A tryptophan on one of the target's helices offered a binder the broadest aromatic side chain a protein has. The rest of the site mixed loop and strand aromatics with a helix bearing both charged and small nonpolar residues. The target was a YafO family toxin from a Vibrio type II toxin-antitoxin system.

Target sequence: MESEVSSDIFIKRQQFDYKESHSLVFTLDAKLDDGEALTKVYTDFIDYKCSSSDEDMPAPSEDIQKDYEPQNSFFGKDTANRFPKPKVANENIYHVHVFDGSRSWNIWEAKEQFYRVCDTLLFYSSFLKSNTRYFHILDFLYNPDGDNKSHQKMKDDIYMQALADRAELYRKSI

Starting minibinder, 73 residues: SSLEFLLVYAQYMLYKALKKIMKKKSEEEIKKIEEKAEEFLEKAKEIFEKSKKPREALDKIEEMLEELVKEFE

The binder's first helix made most of the contacts, running from the target's A37 and Y142 past F74 to that tryptophan, W105. Its third helix met the target's E36 and K40. Each variant was built on the best design so far, the incumbent, and compared with it. All structures here were computed, so every effect on binding is a prediction and none a measurement.

## Variant 1: Y9Q+Q11K

With Y9Q+Q11K, predicted binding was weaker, and the starting design stayed. The binder's Y9 had lain against the target's K40, D44 and F74 and hydrogen-bonded to D44, while Q11 only grazed the target's F99. The variant could not be placed reliably. Losing the tyrosine ring seemed the likelier cause, though the replacements were not separated.

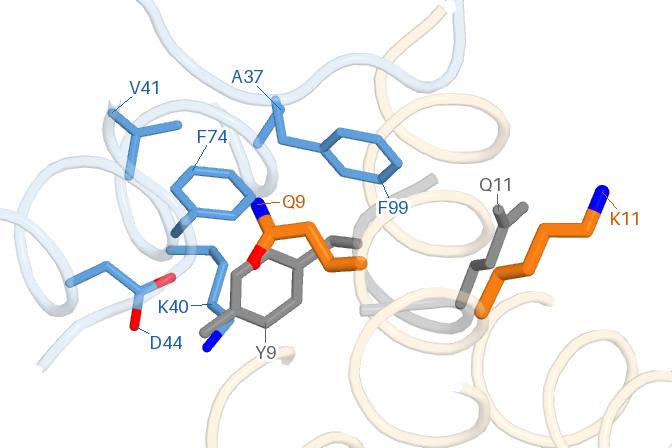
Y9Q+Q11K near the target's K40, D44, F74 and F99, with old side chains in gray, new ones in orange and target residues in blue. The close-ups each come from a single predicted structure, whose polar contacts are dashed; some don't hold up in repeat predictions, and the text doesn't count them.

## Variant 2: V8I

V8I was predicted to be damaging and was dropped. The binder's V8 had rested against F99 and D100 in a target loop, and with isoleucine the binding geometry became uncertain. Perhaps the loop left no room for an extra carbon.

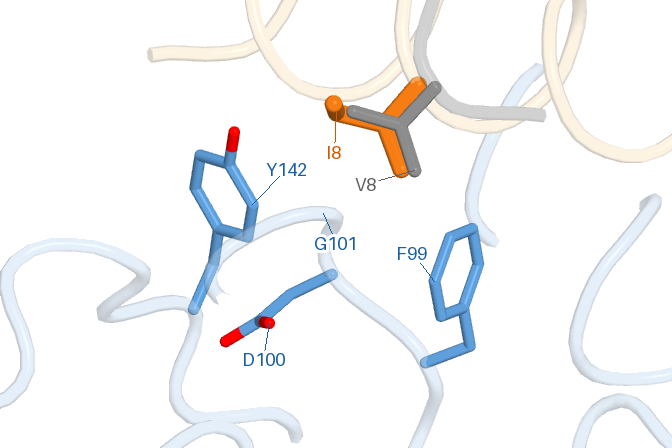
V8I beside the target's F99, D100, G101 and Y142.

## Variant 3: Y15H+P54L

The pair Y15H+P54L weakened predicted binding and was not kept. The binder's Y15 had leaned on the target's W105, and P54, in the third helix, had brushed the target's E36. No dependable arrangement emerged for the variant, and this comparison alone could not assign the blame.

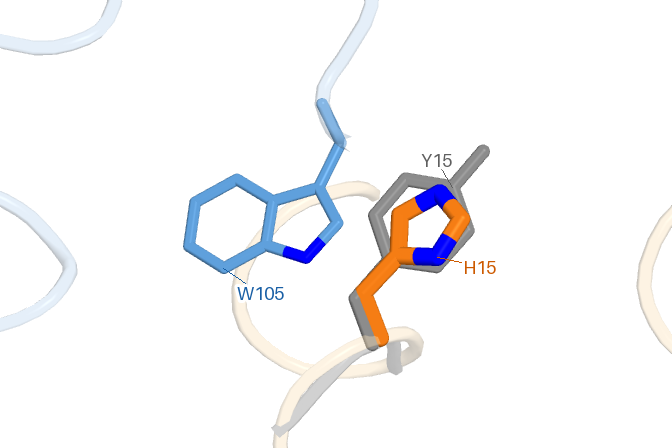
Y15H next to the target's W105.

## Variant 4: L6V

For L6V, predicted binding was weaker, leaving the incumbent unchanged. The binder's L6 had covered the target's E36 and A37, whereas the valine variant found no convincing position. Valine is shorter and less suited to a helix, so it may have filled this spot poorly.

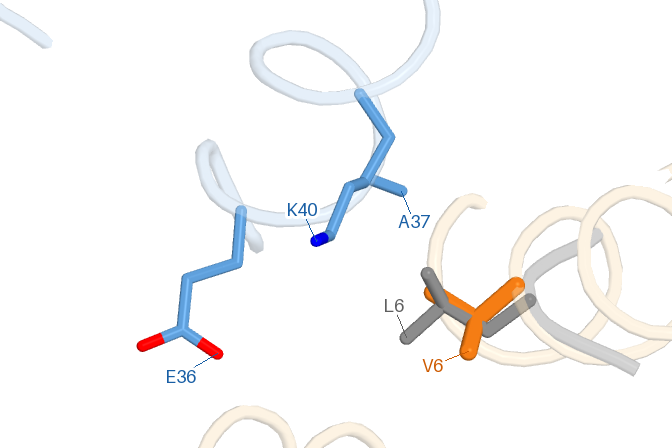
L6V with the target's E36, A37 and K40.

## Variant 5: Y15H

On its own, Y15H was predicted to be advantageous and became the incumbent. Histidine lay against the target's W105 as tyrosine had, so the contacts did not explain the gain. The result did suggest that P54L, alone or in combination, had caused the loss in variant 3.

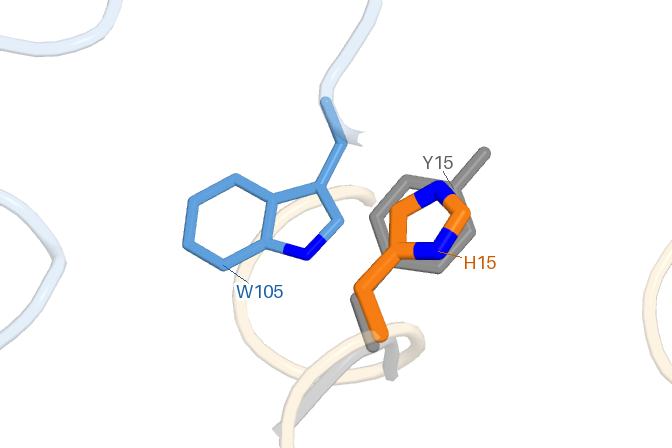
Y15H alongside the target's W105.

## Variant 6: F5Y+Y9F

F5Y+Y9F made predicted binding far weaker and was discarded. The binder's F5 had nestled among the target's A37, V41, F74, F140 and Y142, and the variant had no trustworthy placement. One replacement added a hydroxyl to a largely nonpolar pocket, and the other removed the hydroxyl with which Y9 bonded to the target's D44. Either could have been costly.

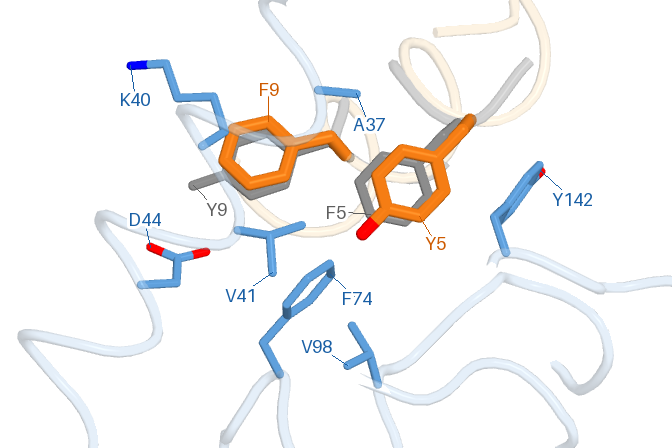
F5Y+Y9F among the target's A37, K40, V41, D44, F74, V98 and Y142.

## Variant 7: L58M

Predicted binding was stronger with L58M, which was carried forward. Both leucine and methionine sat against the target's E36 and K40. Although these residues have charged tips, their stems are nonpolar, and flexible methionine may have followed them more closely. The contacts themselves showed no difference.

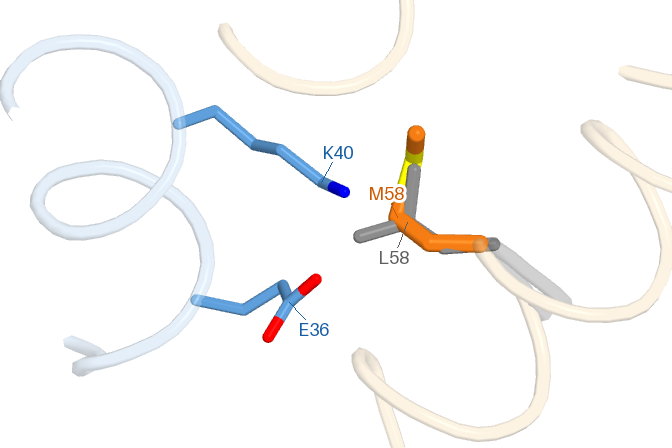
L58M facing the target's E36 and K40.

## Variant 8: L7Y+K60E

Together, L7Y+K60E strengthened predicted binding, and both joined the incumbent. Neither binder position touched the target consistently before or after. An indirect effect through the binder's fold or charge was possible, but the interface gave no explanation and neither replacement could be credited alone.

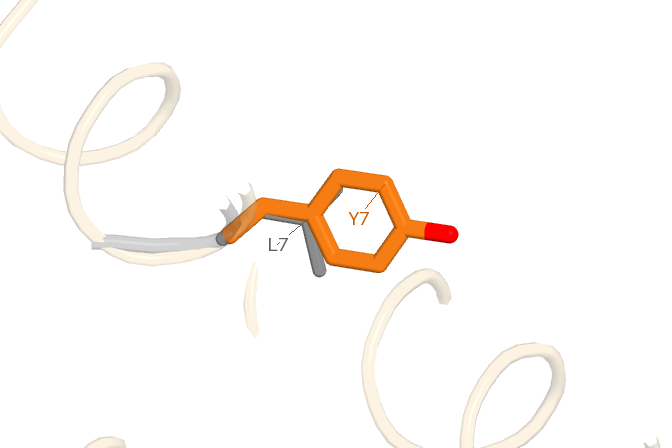
L7Y, with no target residue close enough to be drawn.

## Variant 9: F5M

F5M was predicted to be damaging, so phenylalanine stayed. Methionine still reached the target's A37, F74, F140 and Y142 but lost V41 and V98, and the binder's M58 slipped off the target's E36. A slender chain apparently could not fill the pocket as a flat ring did.

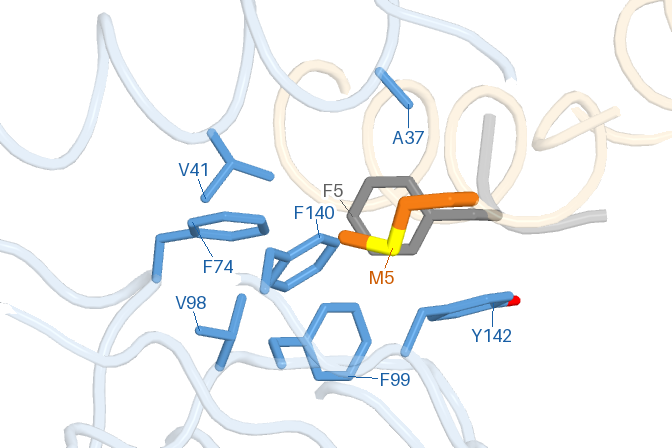
F5M amid the target's A37, V41, F74, V98, F99, F140 and Y142.

## Variant 10: Y9F+Y12Q

Y9F+Y12Q left predicted binding much weaker and was set aside. Both binder tyrosines had hydrogen-bonded to the target's D44 and touched F74, with Y12 also reaching F99 and W105. The variant's position on the target was unresolved. Removing both phenolic hydroxyls and one ring plausibly undid this anchor, though each replacement's share was unknown.

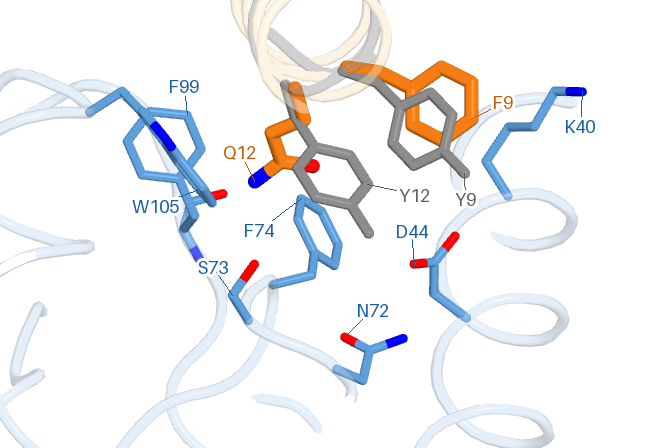
Y9F+Y12Q laid onto the earlier design's pose, near the target's K40, D44, F74, F99 and W105.

## Variant 11: V8L

V8L was predicted to be severely damaging, and the incumbent held. Valine had fitted against the target's F99 and D100, but leucine yielded no credible complex. Following isoleucine, this was further evidence that the loop crowded out larger side chains.

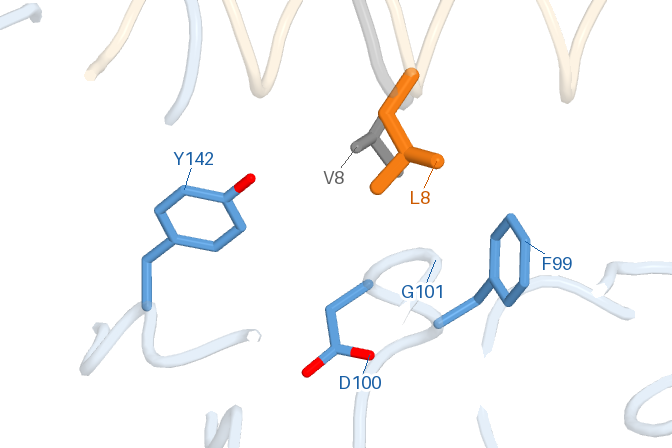
V8L by the target's F99, D100, G101 and Y142.

## Variant 12: E4S+M58I

With E4S+M58I, predicted binding was far weaker, and neither replacement was retained. The binder's E4 had only skimmed the target's Y142, and serine gained a hydrogen bond to it. Isoleucine, however, scarcely reached the target's E36 and K40, which methionine had covered. That loss may have outweighed the new bond, but the two were not tested apart.

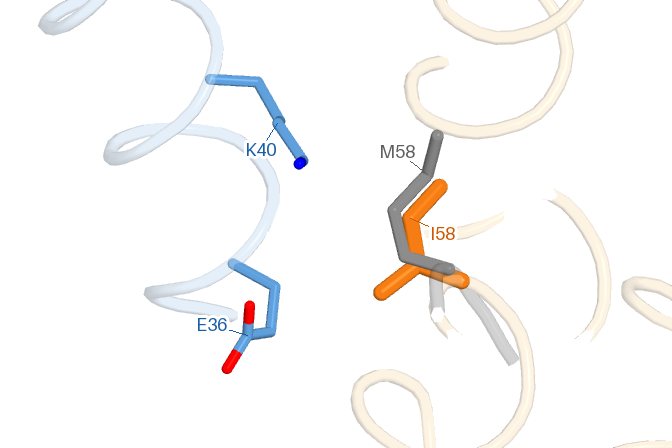
M58I opposite the target's E36 and K40.

## Variant 13: F5I

F5I sharply weakened predicted binding and was rejected. Isoleucine kept the target's A37 and Y142 but gave up V41, F74, V98 and F140. The binder's M58 also lost the target's E36 and K40. A short, branched side chain seemed to leave the pocket underfilled and unsettle the third helix's contacts too.

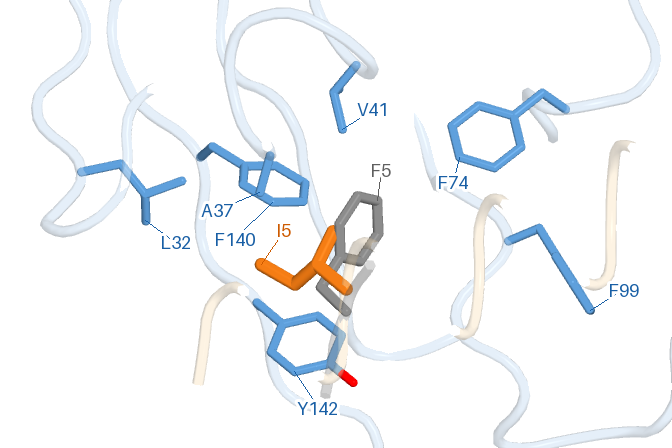
F5I with the target's A37, V41, F74, F140 and Y142.

## Variant 14: L6Y

L6Y was predicted to be highly damaging, so leucine remained. Tyrosine kept leucine's contacts with the target's E36 and A37 and added hydrogen bonds to E36 and the A37 backbone. Yet the binder's M58 came away from the target's E36 and K40. The bulkier ring may have displaced the third helix, costing more than its bonds repaid.

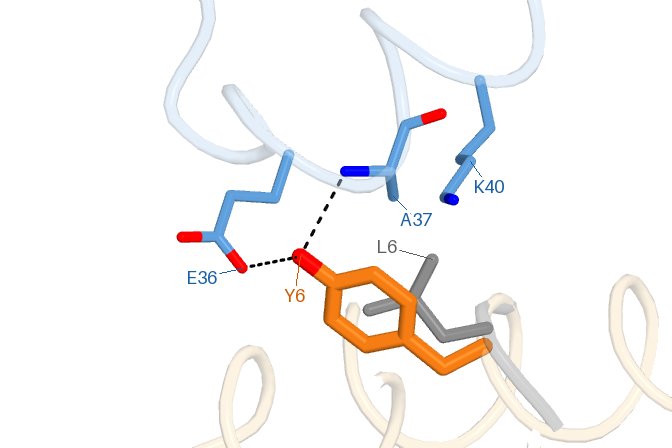
L6Y against the target's E36, A37 and K40.

## Variant 15: S2E+V8A

S2E+V8A gave stronger predicted binding and became the incumbent. The binder's S2 had made only glancing contact with the target's A37, whereas E2 rested on it and hydrogen-bonded to the backbone of E36 and A37. Alanine preserved valine's contacts with the target's F99 and D100, and the binder's F5 gained a backbone hydrogen bond to the target's Y142. Glutamate may have capped the target helix while alanine allowed a closer approach, but neither was tested alone.

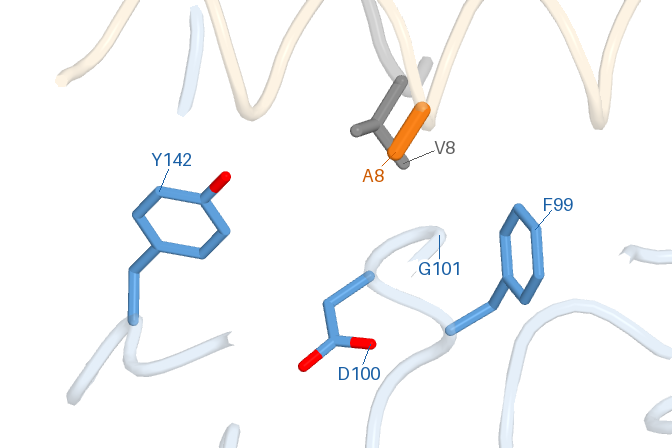
V8A near the target's F99, D100, G101 and Y142.

## What the target wants

The best design carried S2E+L7Y+V8A+Y15H+L58M+K60E. Its modeled interface was confident, and its predicted binding was far stronger than the starting design's.

Final sequence: SELEFLYAYAQYMLHKALKKIMKKKSEEEIKKIEEKAEEFLEKAKEIFEKSKKPREAMDEIEEMLEELVKEFE

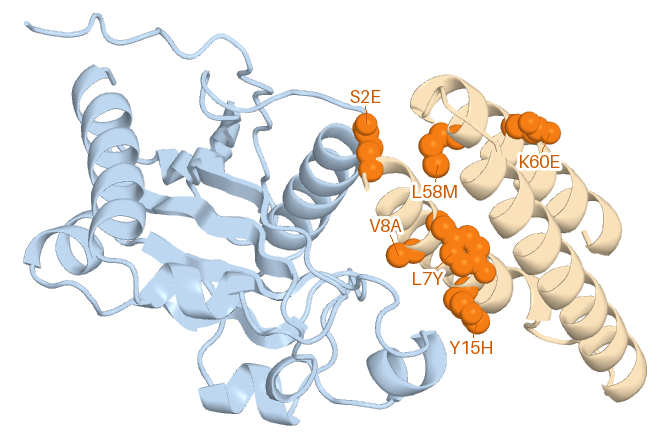
The final complex, with the target in pale blue, the binder in pale orange and side chains that differ from the start as orange spheres.

The predictions favored phenylalanine at binder position 5, filling the pocket formed by the target's A37, V41, F74, V98, F140 and Y142. They also favored keeping tyrosines at 9 and 12, with rings against the target's F74 and hydroxyls at D44, although these were changed only in paired replacements.

Around that core, the preferred binder had leucine at 6, a small residue at 8, histidine at 15 against the target's W105, and methionine at 58 across the target's E36 and K40. Glutamate at 2 bonded to the target's backbone. Salt bridges from the binder's K19 and E62 to the target's E109 and K40, respectively, persisted but were never tested.

The predictions argued against nonaromatic residues at 5, anything larger than valine at 8, valine or tyrosine at 6, and new hydrogen bonds gained at the expense of packing at 58.